# Substitutions at a Nanobody Interface with HypC

How does a small protein grip a surface that is greasy in the middle and charged at the rim? The target is the hydrogenase assembly chaperone HypC from Clostridia, perhaps one domain of it; HypC proteins help to mature nickel-iron hydrogenases. One helix offers oily side chains between acidic and basic ones, while nearby strands and loops expose polar groups and backbone. A binder needs grease for the first and well-placed polar groups for the second.

Everything said here about structure and binding is computed, not measured; whether any of these designs binds is unknown.

Target sequence: MCVALPGKIVELNGNLATVDFNGNKVVADSGLVNVAIGDNVLVHAGCIIQKMDDKLANEMNELFNEIEGLSI

Starting nanobody: QVQLQESGGGSVQPGGSLTLSCAASGYTENIFLMGWFRQAPGKENEGVAAIFMLDGATTYADSVKGRFTISRDNAKDTVYLRMNSLKPEDTAIYYCASFQLDFERQRLLRYWGQGTQVTVSS

Predicted complex (target, then binder):
Amino acid sequence: MCVALPGKIVELNGNLATVDFNGNKVVADSGLVNVAIGDNVLVHAGCIIQKMDDKLANEMNELFNEIEGLSI
Amino acid sequence: QVQLQESGGGSVQPGGSLTLSCAASGYTENIFLMGWFRQAPGKENEGVAAIFMLDGATTYADSVKGRFTISRDNAKDTVYLRMNSLKPEDTAIYYCASFQLDFERQRLLRYWGQGTQVTVSS
């Protein structure tokens, strides 16, 4: 699945962020958006493009759980 | 605001085919998912198929796998549901849905079409 999921920043190193998607960690470019460890982010094409508050991140996760039911 | 226009519903005999379409219009930026849900009389709403708008990944309910195909026209913000080998149990009102991210207000916006009836009977 290409990423529209919210991820959480768990590590920063210069302009590179490690983003955790429910245990799956990927490195994304953080140069476009000021981020901190613990932020919810949307990643597109290897770049962090947007921050999200906890409410929006939760709403997205709830939708994806509904959609996982479709796959069954 | 997003408007969803559905079309393609109707009546067919068992084994028949229909293609539903759903065109999104208005402010369609950041729609990341579109899909089809259905509701038969006396039953709960159930998901049928969905497509991720960025990469085209698809998912299907088990009851329709191999018979239904969701697709999109990248140029038109339109999704299609091609339904083959239709069965009486597919009879329902089919609703298009779109899911949009509003980062300014930090909201997930859900939009629904008016529904289109699909009837499969001899």

Binder residues are numbered sequentially along the chain shown, not by an antibody scheme. CDR1, CDR2 and CDR3 are its three binding loops. In the starting model, CDR1 and CDR3 cover the target's helix around L63, CDR3 also reaches Q50 and D53, and CDR2 lies near C2, H44 and L70. Each trial is compared with the baseline, the best design so far, which changes only when a trial ranks higher.

Trial 1. Problem: F103, in CDR3, packs against the target's Q50, M52 and L56. Can a smaller, more polar ring serve there, as in F103H? Solution: The variant ranks lower, and the baseline stands. H103 keeps only Q50 in the model, while the binder's K65 gains a contact with S71. Histidine probably covers the greasy M52 and L56 less well than phenylalanine.

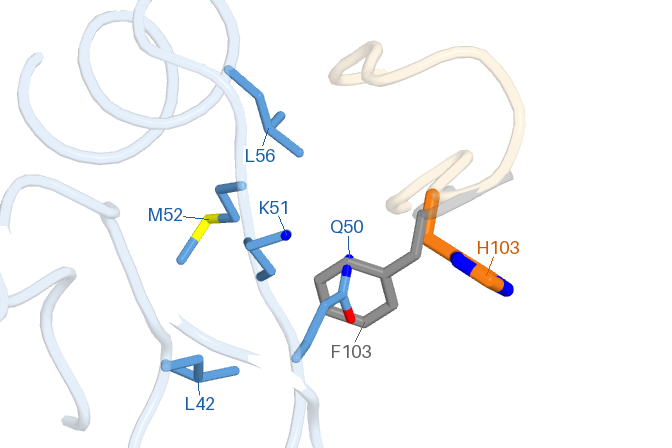
Close-up of F103H near the target's Q50, M52 and L56, with the old side chain gray, the new one orange and the target's residues blue. The close-ups each come from a single predicted structure, whose polar contacts are dashed; the description keeps to bonds found in a majority of the models.

Trial 2. Problem: In CDR2, F52 packs on the target's F64, and T59 touches L70 and hydrogen-bonds to the backbone of S71. What follows from F52Y + T59M? Solution: Predicted affinity rises, and this pair becomes the baseline. Y52 now touches A4 as well as F64; M59 packs on L70 and S71 without the old hydrogen bond. A longer, greasier side chain at 59 plausibly suits L70, but the pair does not show which substitution matters.

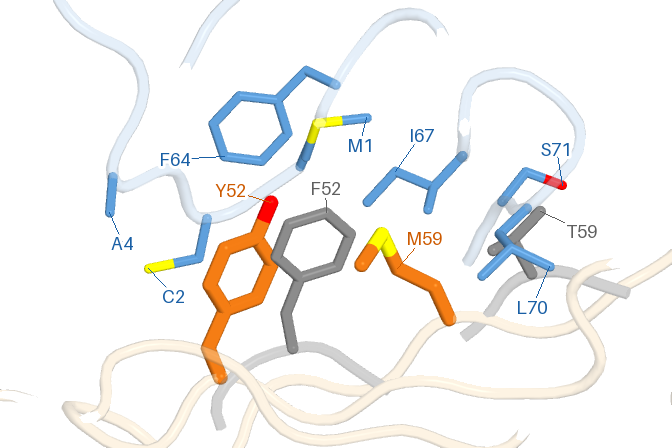
Close-up of F52Y + T59M beside the target's A4, F64, L70 and S71.

Trial 3. Problem: Y52 packs on A4 and F64, F103 on Q50 and L56, and L108 on E59 and L63, with the backbone of L108 also hydrogen-bonded to E59. How does the interface take Y52F + F103Y + L108Y? Solution: Computed binding goes down sharply, so the baseline stays. The model offers no placement firm enough to read new contacts. One possibility is that the bulkier, more polar tyrosine fits poorly at 108, but the three are not separated.

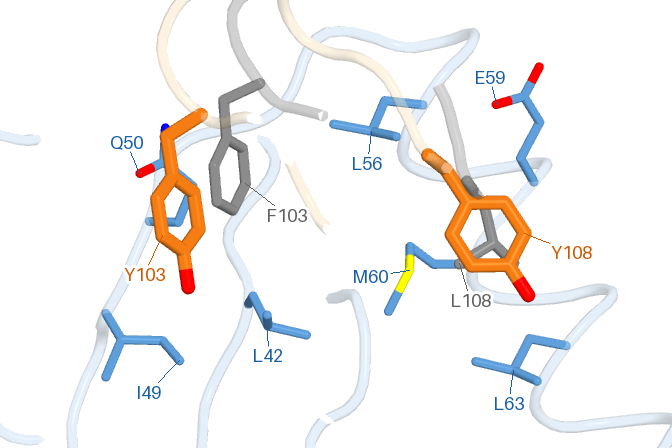
Close-up of F103Y and L108Y near the target's Q50, L56, E59 and L63.

Trial 4. Problem: L101 and L108, both in CDR3, lie against the helix, L101 on L56 and M60, L108 on E59 and L63. Could L101Y + L108N hold the same surface? Solution: The pair is far inferior by the score and is not carried forward. Again the predicted pose is too uncertain to give contacts. Asparagine is polar and probably a poor partner for L63, though the share of L101Y is unknown.

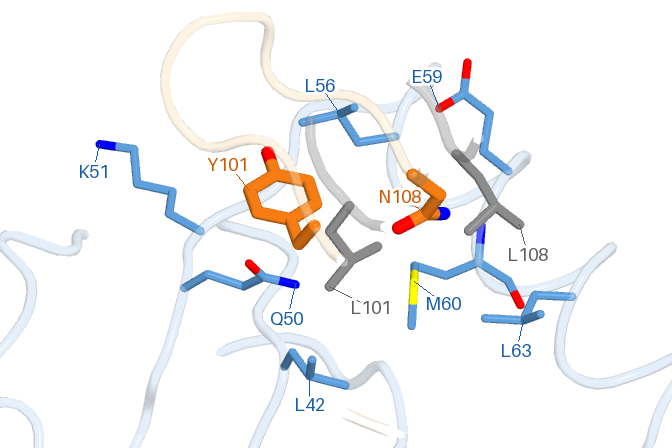
Close-up of L101Y + L108N near the target's L56, E59, M60 and L63.

Trial 5. Problem: F99, in CDR3, rests on the target's L63. If grease is all that counts there, F99L should be a mild change; is it? Solution: The predicted effect is strongly negative, and the baseline is kept. L99 still touches L63, and the visible loss is a contact between the binder's F37 and I67. Leucine lacks the aromatic ring, which may matter, but the contacts alone hardly explain so large a drop.

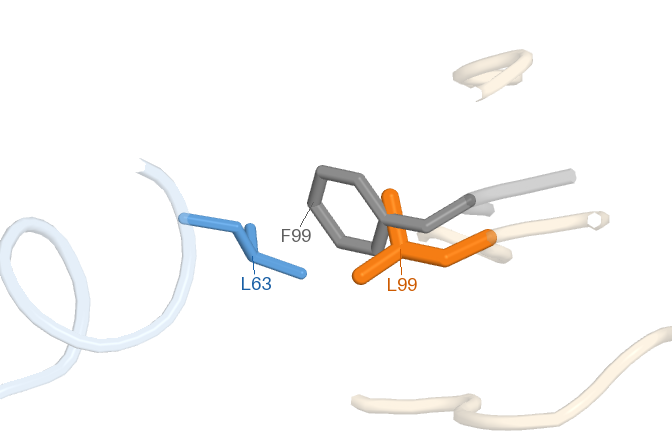
Close-up of F99L against the target's L63.

Trial 6. Problem: L54 and D55, in CDR2, both pack on H44, while L108 covers E59 and L63. Would more grease and bulk help, through L54V + D55F + L108F? Solution: This variant ranks lower, leaving the baseline in place. The whole pose shifts: V54 meets V3 and L5, F55 meets L5, F21 and N24, and F108 spreads over P6, L56, E59, M60 and L63. Yet Y52 loses F64, and both F32 and L101 lose M60. More greasy contact is evidently not enough here, and no single substitution can be blamed.

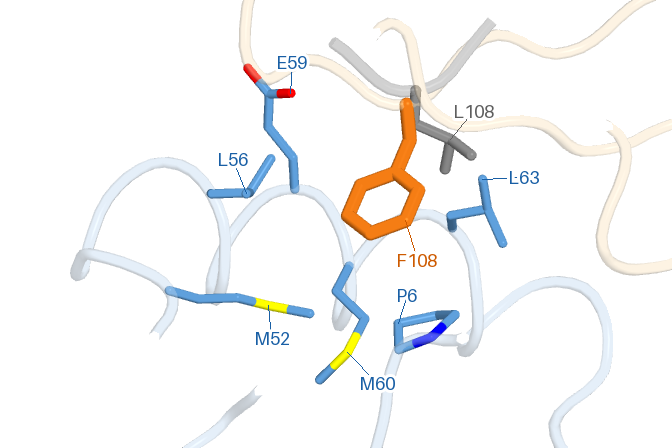
Close-up of L108F near the target's P6, L56, M60 and L63, with the old binder laid onto the new pose.

Trial 7. Problem: F32, in CDR1, packs on M60, L63 and F64. What does one added hydroxyl do, in F32Y? Solution: Computed binding goes up, and Y32 joins the baseline. It keeps all three contacts, touches A4 and hydrogen-bonds to A4's backbone. The likely reason is that tyrosine keeps the aromatic ring while giving a polar backbone group a partner. Nearby, L33 regains L63 and I67, and D55 bonds to the backbone of V3.

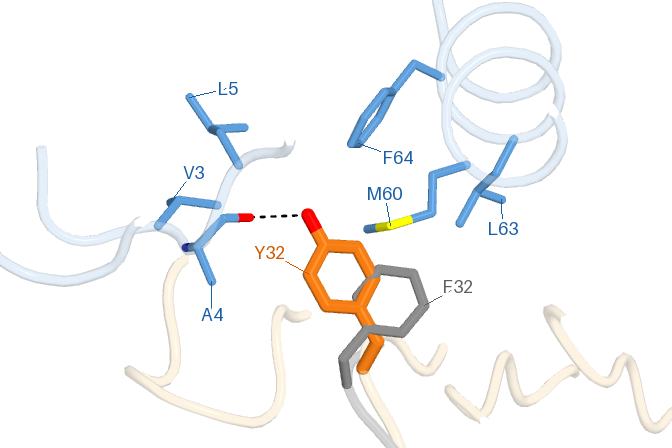
Close-up of F32Y near the target's A4, M60, L63 and F64.

Trial 8. Problem: Y52 now packs on V3, and L54 on H44. Can CDR2 manage with a smaller ring and a bare glycine, Y52H + L54G? Solution: The pair is inferior by the score; the baseline remains. H52 still touches V3, but G54 has no steady contact, although M59 gains I67. Glycine has no side chain to offer H44, which may be part of the cost.

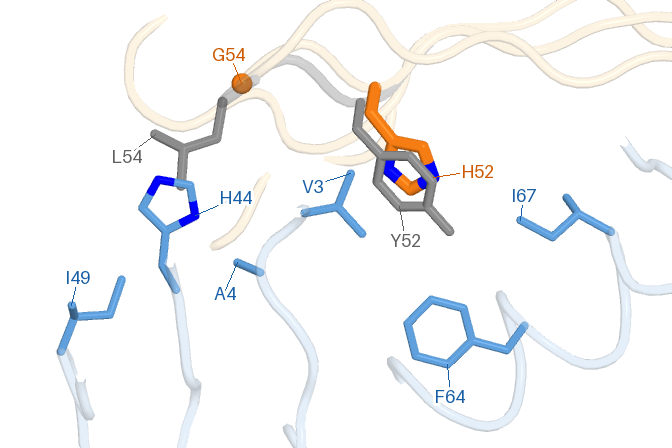
Close-up of Y52H + L54G near the target's V3 and H44.

Trial 9. Problem: Two CDR3 arginines face the target's acids, R107 bridging to E59 despite lying close to the like-charged K55, and R110 bridging to E66. F99 sits on L63. What happens with F99G + R107I + R110K? Solution: Predicted affinity falls steeply, and nothing is carried forward. K110 keeps its salt bridge, whereas I107 makes only slight contact and G99 none. Y32 also loses A4 and F64. Losing a ring and a charge probably both hurt, in proportions this trial cannot give.

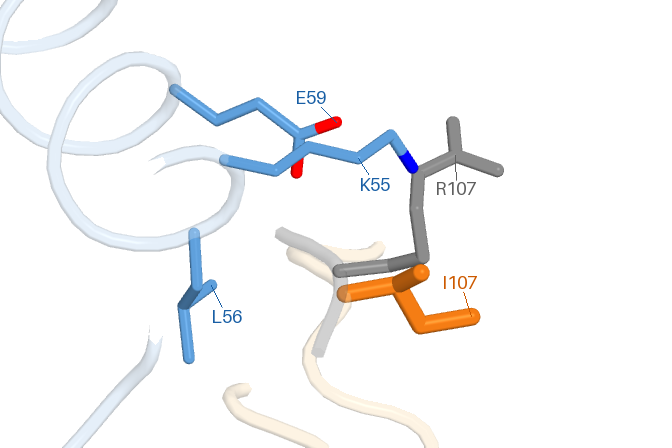
Close-up of R107I near the target's K55, L56 and E59.

Trial 10. Problem: F103 still packs on Q50, M52 and L56. Could a long, charged side chain do better through polar bonding, as in F103R? Solution: It ranks lower, and F103 stays in the baseline. R103 packs on and hydrogen-bonds to Q50 but gives up M52 and L56; L33 and L101 also lose helix contacts. The new polar bond seems not to repay the lost greasy packing.

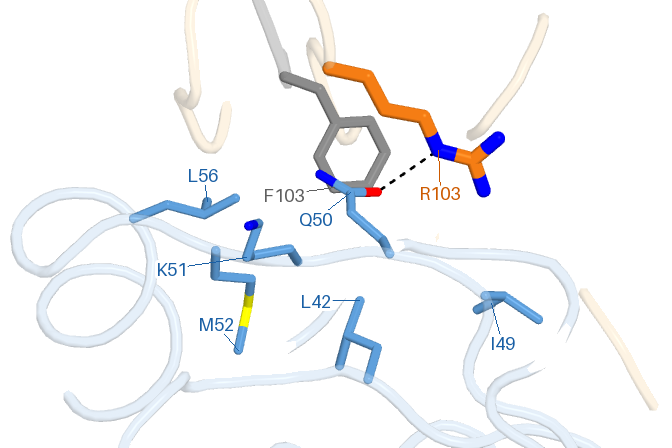
Close-up of F103R near the target's Q50, M52 and L56.

Trial 11. Problem: Y32 covers A4, M60, L63 and F64, and F99 covers L63. Can plain aliphatic grease replace both rings, in Y32L + F99L? Solution: The predicted effect is strongly negative, so the baseline holds. No contacts can be read with confidence. Leucine at 32 cannot make tyrosine's hydrogen bond, and F99L alone had already cost much in Trial 5; the share of Y32L stays unknown.

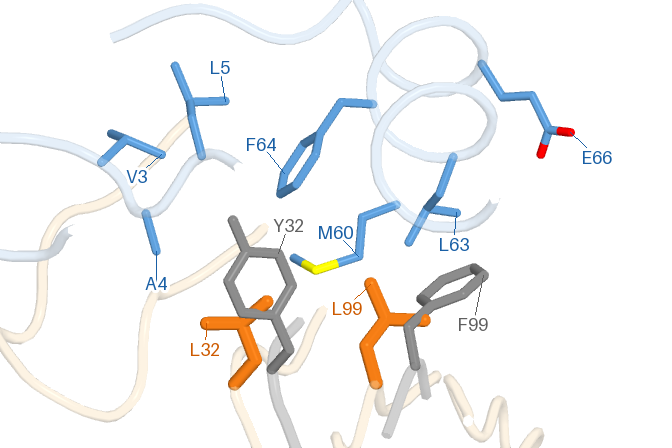
Close-up of Y32L + F99L near the target's A4, M60, L63 and F64.

Trial 12. Problem: Y52 touches V3, L101 packs on L56 and M60, and R110 bridges to E66. How does the site respond to Y52W + L101D + R110L? Solution: Computed binding drops heavily, and the baseline is unchanged. The prediction does not settle on a readable interface. An acid facing L56 and M60, and the loss of the positive charge near E66, are both plausible faults; the tryptophan cannot be judged from this.

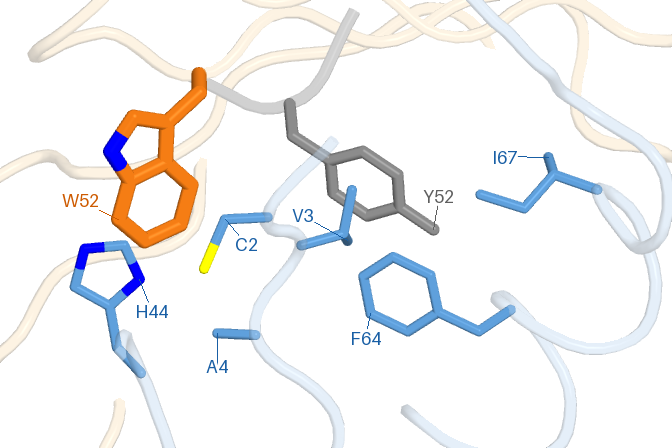
Close-up of Y52W near the target's V3, H44 and F64.

Trial 13. Problem: D55 packs on C2 and V3 and bonds to V3's backbone, M59 covers L70 and S71, and F99 covers L63. Can smaller or more polar side chains stand in, as D55S + M59T + F99Q? Solution: The variant ranks far lower and is dropped. Its contacts are too uncertain to list. Polar glutamine is probably ill suited to L63, but the three effects remain tangled.

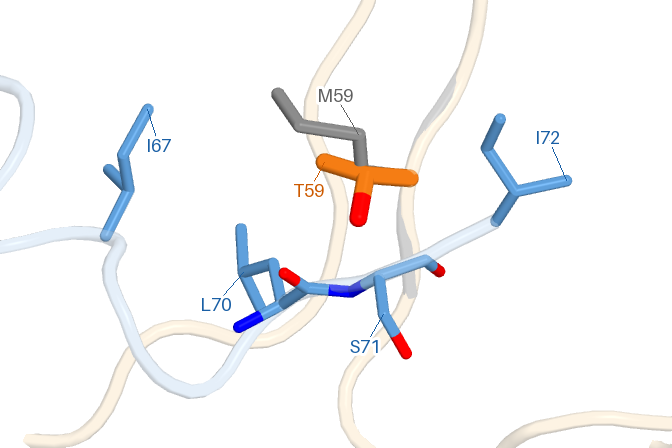
Close-up of M59T near the target's L70 and S71, with the variant laid onto the earlier design's pose.

Trial 14. Problem: Y32 bonds to A4's backbone, D102 only grazes L56, and L108 packs on E59 and L63. What does Y32F + D102I + L108M do? Solution: It is far inferior by the score, and the baseline stands. F32 loses A4 and F64, I102 finds no steady contact, and M108 keeps its backbone bond while adding M60. Losing the tyrosine's hydrogen bond fits Trial 7, but the size of the fall is not assigned to any one substitution.

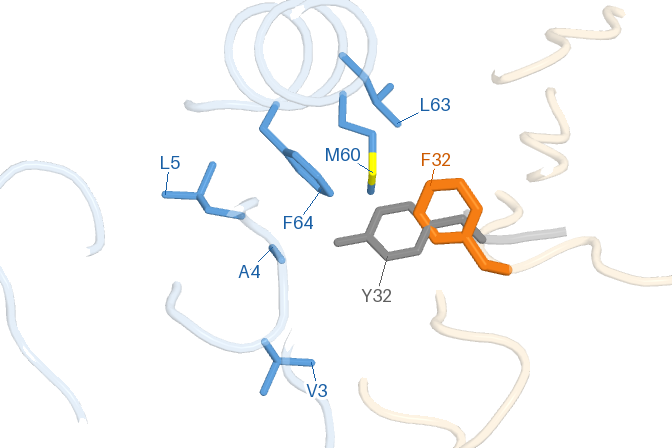
Close-up of Y32F near the target's A4, M60, L63 and F64.

Trial 15. Problem: Q106, in CDR3, packs on M52, D53 and L56 and hydrogen-bonds to D53's backbone. Can a rigid, greasy residue replace it while CDR1 also changes, in Y32F + Q106P? Solution: Predicted affinity falls far, and neither is kept. P106 still touches D53 and L56, and F32 still packs on the helix, but both side-chain hydrogen bonds are gone. Proline and phenylalanine have no polar side-chain group to replace them, a likely though unseparated cause.

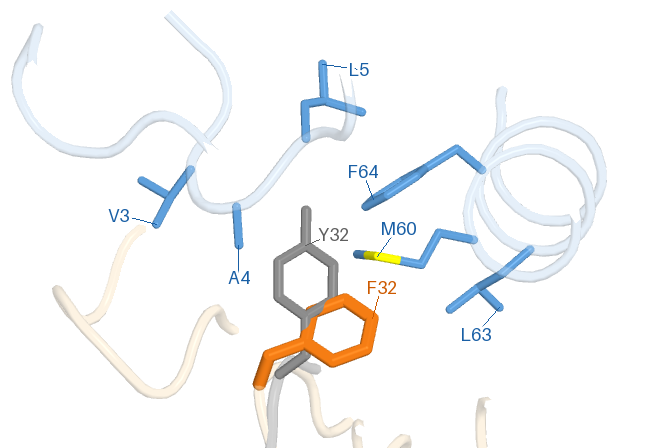
Close-up of Y32F near the target's A4, M60, L63 and F64.

Trial 16. Problem: Y52 packs on V3. Does its hydroxyl matter, as tested by Y52F alone? Solution: The two designs rank about level, and the baseline keeps its tyrosine. F52 touches V3 and F64, while L33 loses L63 and I67. The ring probably does most of the work here, and the hydroxyl little.

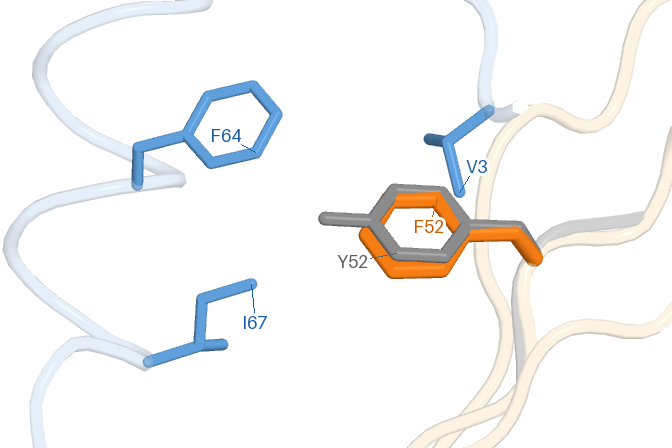
Close-up of Y52F near the target's V3 and F64.

Trial 17. Problem: L33, in CDR1, packs on L63 and I67, D55 bonds to V3's backbone, and R110 bridges to E66. What comes of L33Y + D55V + R110Y? Solution: Computed binding goes down by a wide margin; the baseline survives. All three new side chains make only faint contacts, and Y32 loses L63 and F64. Valine cannot replace the aspartate's hydrogen bond, nor tyrosine the arginine's charge, so several losses may add up.

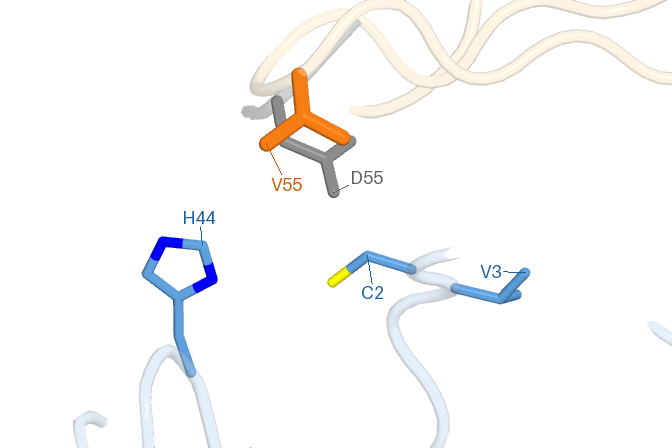
Close-up of D55V near the target's C2, V3 and H44.

Trial 18. Problem: L54 packs on H44, A57 just grazes V3, and F103 covers Q50, M52 and L56. What if polar groups go in at all three, L54E + A57S + F103R? Solution: The trio ranks higher and becomes the baseline. E54 hydrogen-bonds to H44 and touches V3, S57 packs on M1, and R103 bonds to Q50 and to the backbone of I49. Polar partners plausibly suit this strand edge. Since F103R alone did worse in Trial 10, the gain seems to depend on the company it keeps.

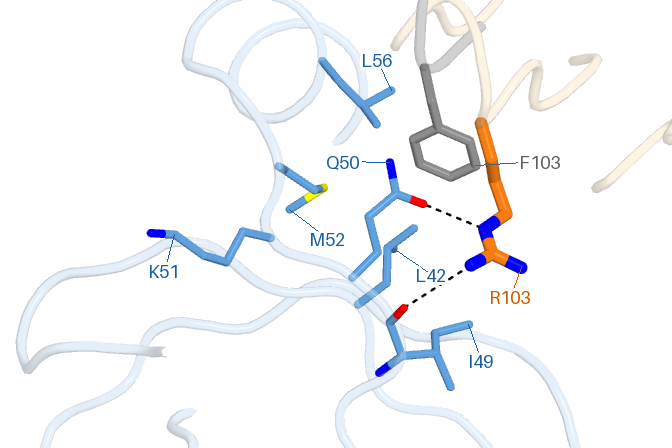
Close-up of F103R near the target's I49, Q50, M52 and L56.

Trial 19. Problem: Y52 now packs on M1 and V3. Can a flexible polar side chain take its place, in Y52Q? Solution: The predicted effect is strongly negative, and the baseline stays. Q52 keeps V3 but loses M1, and D55 loses its bond to C2's backbone. Glutamine has no ring, which probably matters, since phenylalanine did about as well as tyrosine.

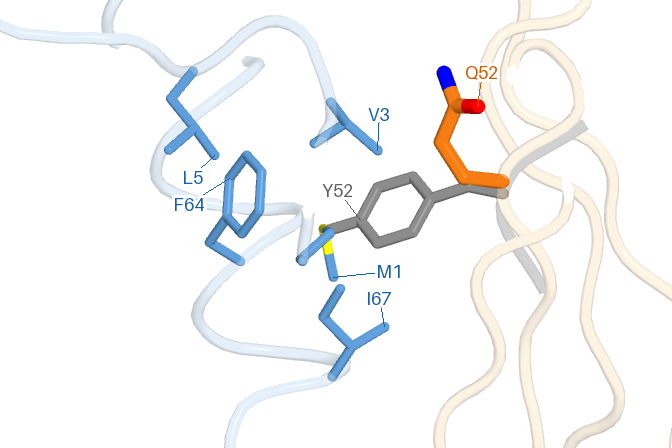
Close-up of Y52Q near the target's M1 and V3.

The best design overall is therefore the one from Trial 18. It ranks far above the start and carries F32Y, F52Y, L54E, A57S, T59M and F103R, with a confidently predicted interface.

Final design: QVQLQESGGGSVQPGGSLTLSCAASGYTENIYLMGWFRQAPGKENEGVAAIYMEDGSTMYADSVKGRFTISRDNAKDTVYLRMNSLKPEDTAIYYCASFQLDRERQRLLRYWGQGTQVTVSS

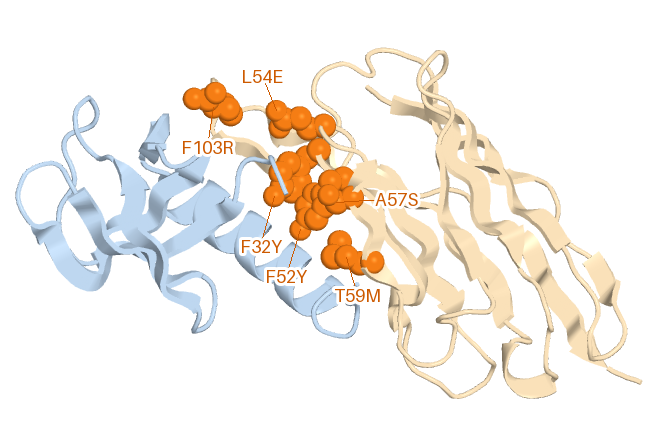
The whole final complex, with the target pale blue, the binder pale orange and the side chains that differ from the start shown as orange spheres.

What, then, does this target want from a binder? On the helix, the predictions favor an aromatic ring at 99 against L63: leucine alone costs much, and every set that removes the ring does badly. They favor tyrosine over phenylalanine at 32, for its bond to A4's backbone. Leucines at 101 and 108 look well suited to L56, M60 and L63, though their replacements were tried only in groups.

In CDR2, position 52 wants a ring: tyrosine and phenylalanine are nearly equal, and glutamine is poor. Methionine at 59 appears to suit L70, although it arrived with F52Y. Aspartate at 55 seems worth keeping for its bonds to the backbone of C2 or V3, with the same caution about grouped substitutions.

At the polar rim, the predictions favor arginines at 107 and 110 facing E59 and E66, and glutamine at 106 bonding to loop backbone. Position 103 depends on context: phenylalanine beats histidine and arginine when leucine is at 54, yet arginine belongs to the best set alongside E54 and S57.

What to avoid is swapping rings for aliphatic or polar side chains at 99, removing charges that face the target's acids, and counting greasy contacts as if they were affinity. L33 teaches the same caution: its modelled contacts with L63 and I67 come and go without tracking the ranking.